Side-chain replacements in a minibinder against a DUF4145 domain-containing protein

The binder covers a mostly helical surface of its target, a DUF4145 domain-containing protein. Leucines and isoleucines lie among asparagines and glutamines there, with a loop along one edge. All structures and binding effects described here come from computation, and none has been measured.

Target sequence: MKPQKEHSIRAYELLYDLEHALKKIITLTLPLQIKQDPTYSNLVNIIILNNLIPLNQDQLHHLTQTKVTRNQVCHMKPVIKEDIDNLRKVYSLAENVLMKLEHKDEMRKASRKQAYRKRVDNERRFGS

Starting binder sequence: MSIRERLSEIADRGMPVYIRLHARLEALEKERGPDAPETVALRRFVRRFRRALAYFQAFITGIPPANLDN

Structure prediction before any mutation:
């Protein structure tokens, strides 16, 4: 396989996963449902402006650079190994945040289910 | 071009400005410390600028902002 084609396929796969992760982070942290499908740039801006991923200045630059990489892939321009390495780093940051958010959400659901069962048990014991 | 697409382009132009201000604030915090008067003043301005962009971005997407006070 030609190296340039392999880089483009790998970048596309990483961008797909990254966009999905950013959308999930947004839906788990912001109170309103998404009314319209936001652009990738919109997702990145929302993440940055709302501090949804803790980022130092280098990581902020790396996340912003993914907008450029996405435009390169969409216009079938060359993608170099450094761009792929950047996508991997940013995806790892996003995935770590998402895993914590999903765990927290699972704990919240389990707590609500336990509270509901406790209420039902009290009604059985004492009647109403 | 729709109004929302025009506004999205404007928001994208504001992001480089915010990123430069954020970098300037970080540099000033290192040089003068987080509590120096000039650092405090710049932090306040950067927070206001970020808040304005966040509300603008929220209008474009319908996704309301959160945690804009930090």
């Amino acid at each position: 396989m030609k190296p340039q084609k392999e880089h483009s396929i790998r970048a596309y796969e990483l961008l797909y996963d990254l966009e999905h992760a950013l959308k999930k982070i947004i839906t788990l942290t912001l109170p309103l449902q998404i009314k319209q499908d936001p652009t990738y740039s919109n997702l990145v801006n929302i993440i940055i402006l709302n501090n949804l991923i803790p980022l130092n200045q280098d990581q902020l630059h790396h996340l912003t650079q993914t907008k450029v990489t996405r435009n390169q892939v969409c216009h079938m321009k060359p993608v170099i190994k450094e761009d792929i390495d950047n996508l991997r780093k940013v995806y790892s940051l996003a995935e770590n945040v998402l895993m914590k958010l999903e765990h927290k959400d699972e704990m919240r659901k389990a707590s609500r289910k336990q509270a509901y069962r406790k209420r039902v048990d009290n009604e059985r014991r004492f009647g109403s | 071009m729709s109004i929302r697409e025009r506004l999205s382009e404007i928001a994208d132009r504001g992001m480089p400005v915010y990123i430069r201000l954020h970098a300037r604030l970080e540099a000033l915090e290192k040089e003068r410390g987080p509590d120096a008067p000039e650092t405090v003043a710049l932090r306040r301005f950067v927070r206001r600028f970020r808040r304005a962009l966040a509300y603008f971005q929220a209008f474009i997407t319908g996704i309301p902002p959160a945690n804009l006070d930090n």

In the binder's first helix, M15 and Y18 rest on target I48 and L49, while D12 hydrogen-bonds to target S41 and N45. The second helix brings R50 and L53 against target L49 and leads into a tail loop. Each variant is made from the incumbent, the best design so far. Residues belong to the binder unless labelled as the target's.

1. M15→I and I19→V in the first helix come with I63→Q in the tail. M15 touches target N45, I48 and L49, I19 touches target T64, and I63 touches target L30, I34 and I46. The variant is predicted to bind more weakly and is dropped. Its placement on the target is uncertain, and no single replacement can be blamed.

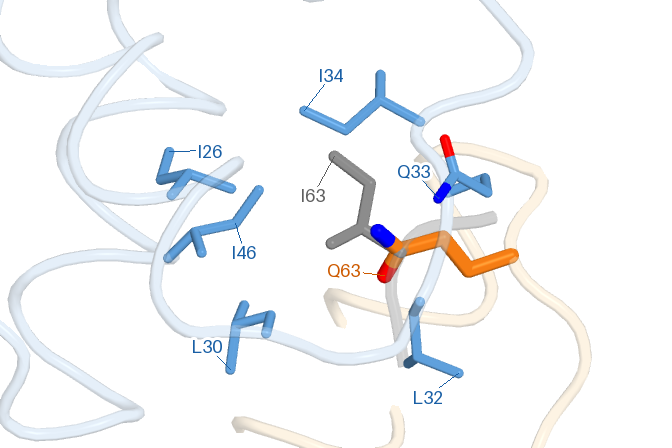
I63→Q near target L30, I34 and I46, with the old side chain gray, the new one orange and target residues blue. These views use one predicted model apiece and draw its polar contacts as dashes; the text goes by what most predictions agree on, which may be fewer bonds.

2. M15→K puts a charge where methionine lies against target N45, I48 and L49. This is predicted to diminish binding greatly, so the starting design stays. No reliable bound arrangement emerges, but burying a charge against nonpolar side chains is probably costly.

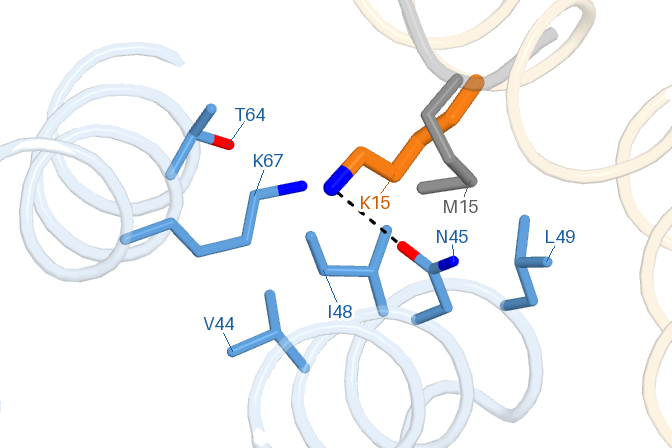
M15→K beside target N45, I48 and L49.

3. I19→V alone shortens the side chain touching target T64. It is predicted to boost binding, and the variant becomes the incumbent. V19 rests on target L60, while new hydrogen bonds join the A23 backbone to target Q57 and N67 to the backbone of target N50. The smaller residue may let the helix settle closer.

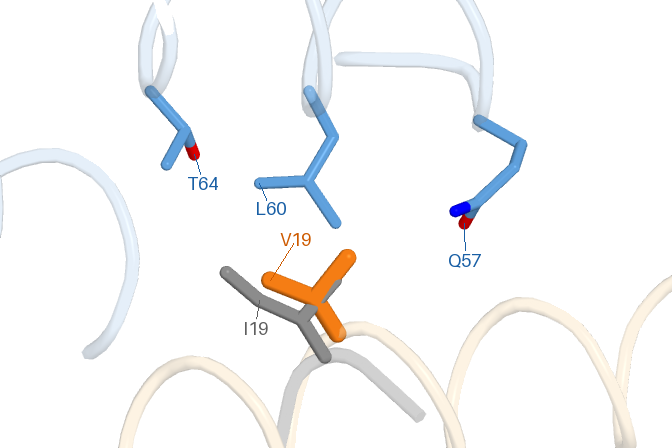
I19→V with target Q57, L60 and T64.

4. A66→L enlarges a tail residue whose backbone hydrogen-bonds to target N50. Weaker binding is predicted, and alanine stays. Leucine keeps that bond and also reaches target L30, so the contacts do not explain the loss.

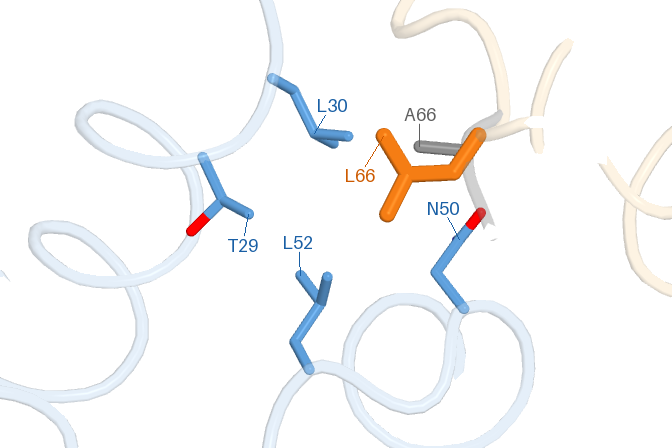
A66→L near target L30 and N50.

5. A23→G, T61→L and P65→A arrive together. A23 in the first helix touches target Q57, T61 in the second touches target N42 and I46, and P65 in the tail grazes target N50. The combination is predicted to be advantageous and is carried forward. G23 keeps the backbone hydrogen bond to target Q57, L61 meets the same partners as threonine, and A65 makes no lasting contact. Leucine's larger nonpolar surface may help, but its share cannot be separated.

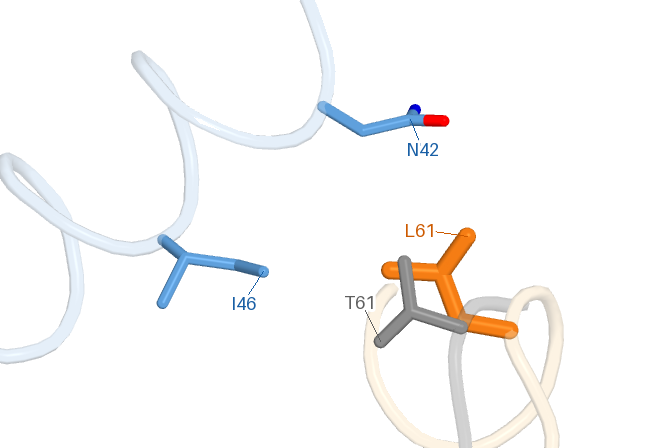
T61→L against target N42 and I46.

6. I3→E and S8→D add acids early in the first helix, where neither residue holds a steady target contact in the incumbent. This variant is predicted to bind more tightly, and both replacements are kept. E3 stays free, D8 and R4 hydrogen-bond to target N42, and D12 gains a salt bridge to target K67. A richer polar network is a plausible cause, though neither replacement is tested alone.

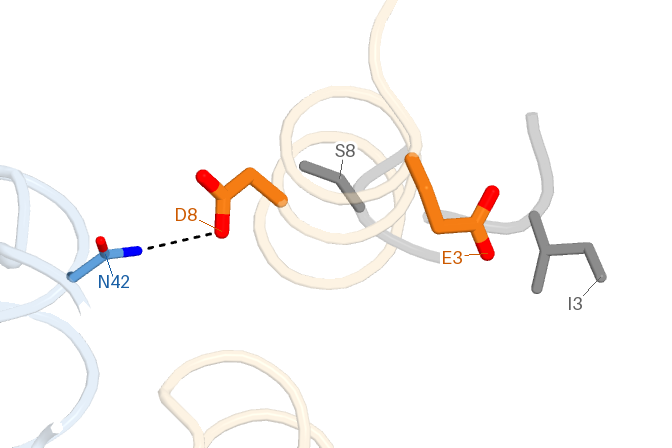
S8→D and I3→E, shown with target N42.

7. I63→Q returns alone, at a tail position that now touches only target L32. It is predicted to boost binding and joins the incumbent. Q63 still lies on target L32, and binder Q57 gains contact with target N42 and N45, while L61 leaves target I46. Glutamine may suit a partly exposed edge. Suspicion in variant 1 now falls on M15→I, although the surrounding sequence has changed.

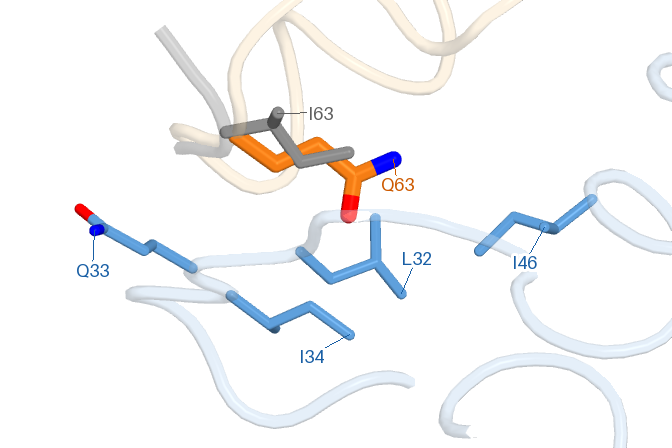
I63→Q near target L32, Q33 and I34.

8. E31→A removes a first-helix charge that has no stable contact with the target. Predicted binding is essentially unchanged, and the incumbent stands. Alanine makes no contact either, which probably explains the indifference.

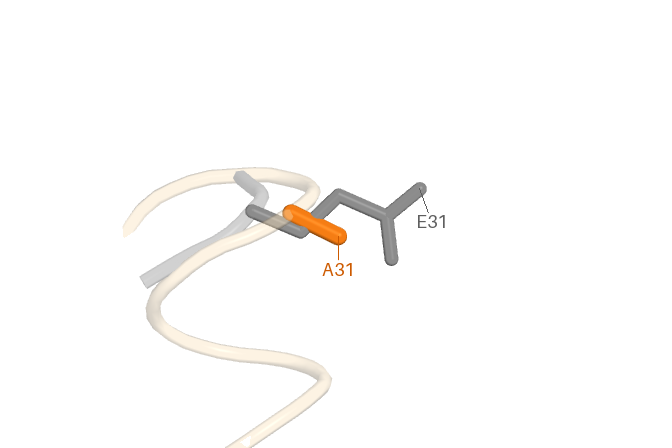
E31→A, with no target residue close enough to draw.

9. M15→L places a branched side chain where methionine meets target N45, I48 and L49. The replacement is predicted to be damaging and is discarded. Leucine keeps target I48 and L49 but loses target N45, as does the hydrogen bond from binder Q57. The salt bridge from D12 to target K67 also goes. Methionine's flexible, unbranched shape may fit this site better.

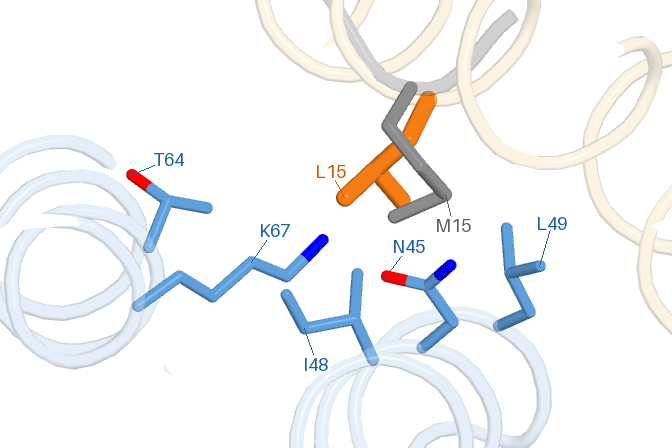
M15→L among target N45, I48, L49 and K67.

10. A11→V adds bulk to a first-helix residue that only brushes target N45. It is predicted to be tolerated, without gain, and is not adopted. Valine merely skims target N45 and L49, probably too lightly to help, and the D12 salt bridge is among the contacts that lapse elsewhere.

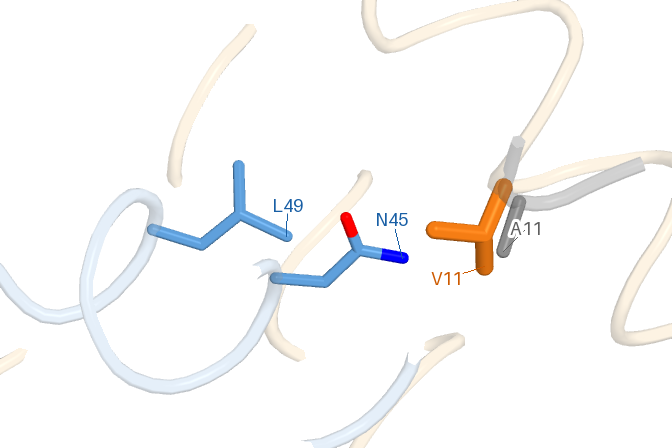
A11→V beside target N45 and L49.

11. R50→H alters a second-helix residue that lies on target L49 and hydrogen-bonds to its backbone. The variant is predicted to bind far more weakly, so arginine remains. Histidine keeps both interactions, but H22 loses target L60, E26 loses its hydrogen bond to the backbone of target Q57, and binder Q57 loses target N42. The shorter side chain may hold its partner only by shifting the whole binder.

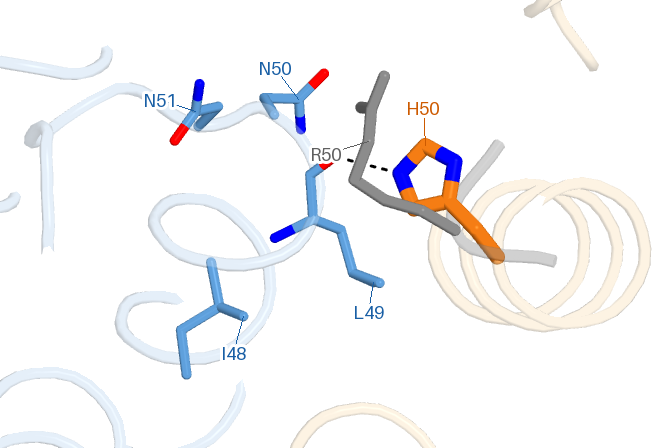
R50→H near target I48, L49 and N50.

12. E31→A, Y55→R and L68→P span both helices and the tail. E31 and Y55 have no steady partner on the target, and L68 grazes target N50. The set is predicted to be neutral and is left behind. None of the new residues engages the target, which likely explains the result, and an added hydrogen bond from R4 to target Q36 brings no evident benefit.

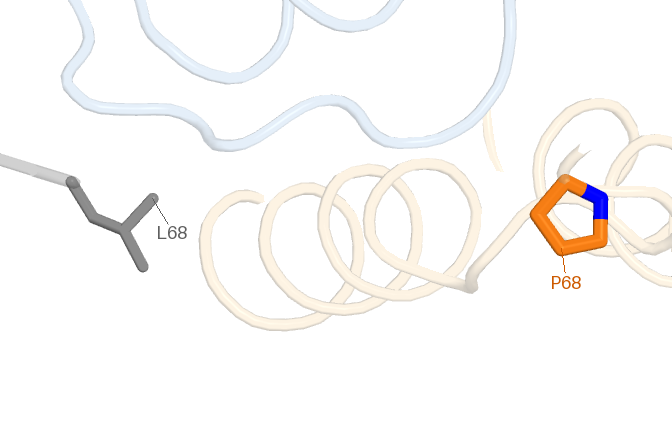
L68→P, with the old binder laid onto the new pose and no target residue near enough to draw.

13. M15→L is combined with E26→T and A52→G. M15 covers target N45, I48 and L49. E26, further along the first helix, touches target Q57 and bonds to its backbone, while A52 in the second helix has no lasting contact. Together the replacements are predicted to diminish binding, and none is kept. L15 retains methionine's partners this time, but T26 hardly reaches target Q57. Leucine's shape, threonine's short reach and a helix loosened by glycine could each contribute.

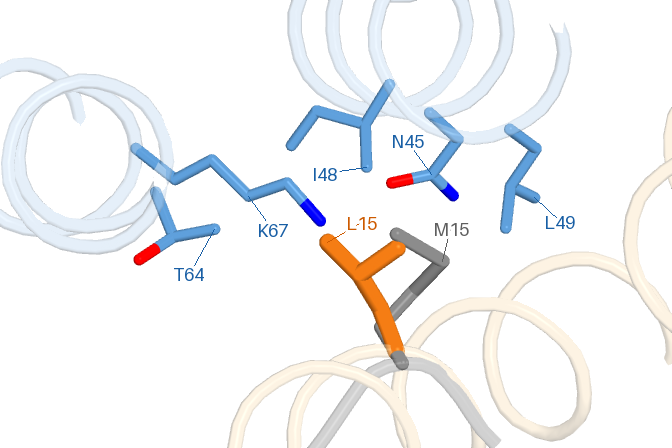
M15→L with target N45, I48 and L49.

14. S2→T, at a position near the chain's start with no steady target contact, accompanies M15→L over target N45, I48 and L49. Predicted binding weakens, and the incumbent holds. T2 stays free, L15 misses target N45, and binder Q57 slips off target N42. Given variant 9, leucine is the likelier cause.

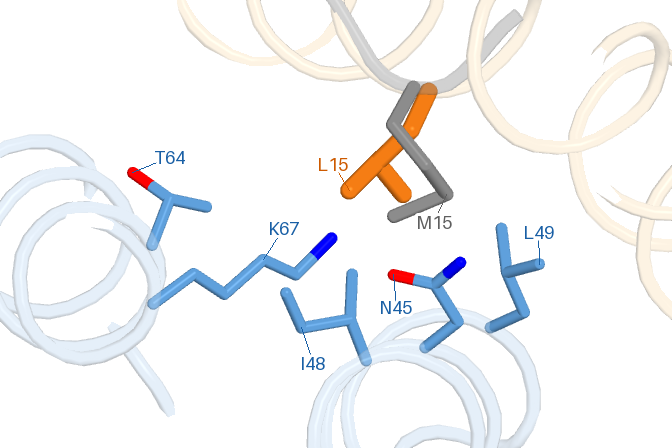
M15→L facing target N45, I48, L49 and T64.

15. D69→N neutralizes a tail residue with no settled target contact. The replacement is predicted to leave binding about the same and is not retained. Asparagine also finds no partner, so this charge appears to matter little.

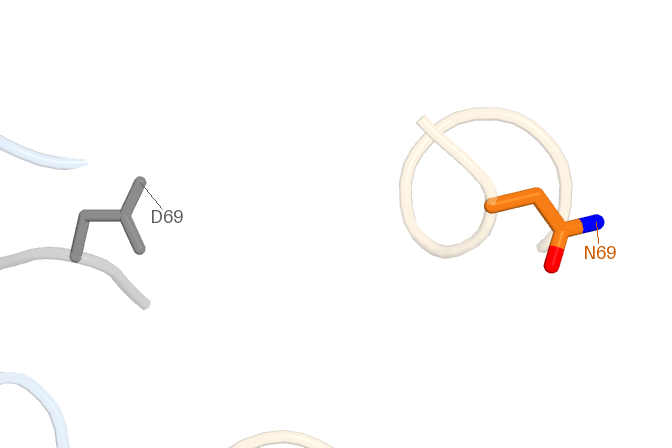
D69→N, with the old binder overlaid on the new pose and no target residue within drawing range.

16. E26→F substitutes an aromatic ring for the glutamate that touches target Q57 and hydrogen-bonds to its backbone. This is predicted to be damaging, and glutamate stays. Phenylalanine makes no steady contact. As in variant 13, the position seems to need a polar side chain long enough to reach that backbone.

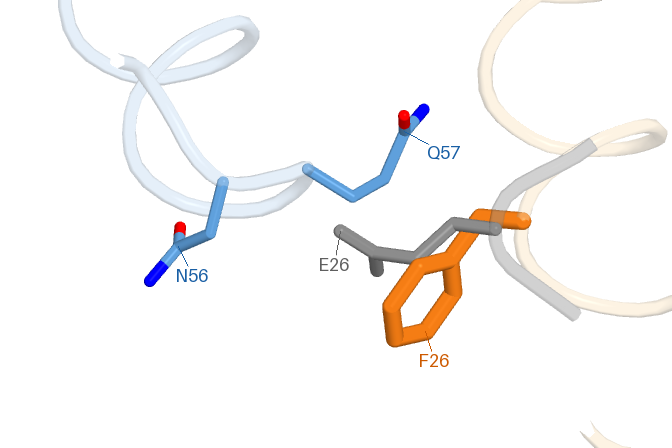
E26→F near target N56 and Q57.

The best design overall is variant 7, which carries I3→E, S8→D, I19→V, A23→G, T61→L, I63→Q and P65→A. It is predicted to bind far more tightly than the starting design, and its interface is modelled with confidence.

Final binder sequence: MSERERLDEIADRGMPVYVRLHGRLEALEKERGPDAPETVALRRFVRRFRRALAYFQAFILGQPAANLDN

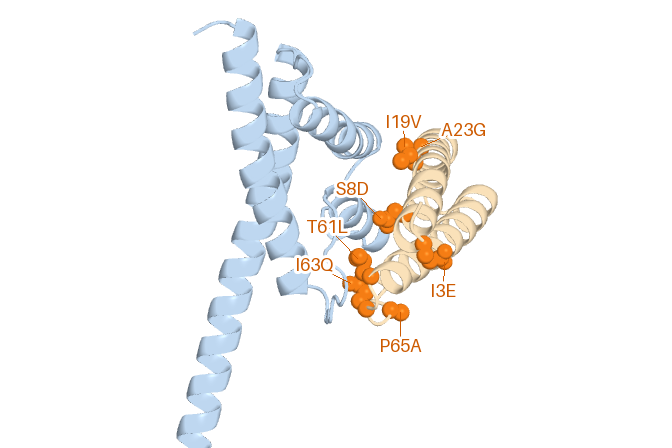
The final complex, with the target pale blue, the binder pale orange and side chains that differ from the start as orange spheres.

For this target, the predictions favor a nonpolar centre over target I48 and L49, formed by M15, Y18 and L53, with the long R50 reaching the backbone of target L49. On one side, they favor polar R4, D8, D12 and binder Q57 facing target S41, N42, N45 and K67. On the other, a compact V19 sits on target L60, while H22, E26 and the G23 backbone hydrogen-bond to target Q57. Along the target's loop, nonpolar L61 meets target I34 and P38, and polar Q63 lies on target L32.

The predictions argue against charge or branching at binder position 15, histidine at 50, phenylalanine at 26 and leucine at 66. The replacements tried at positions 31, 55 and 69, which lack steady target contacts, bring no predicted gain.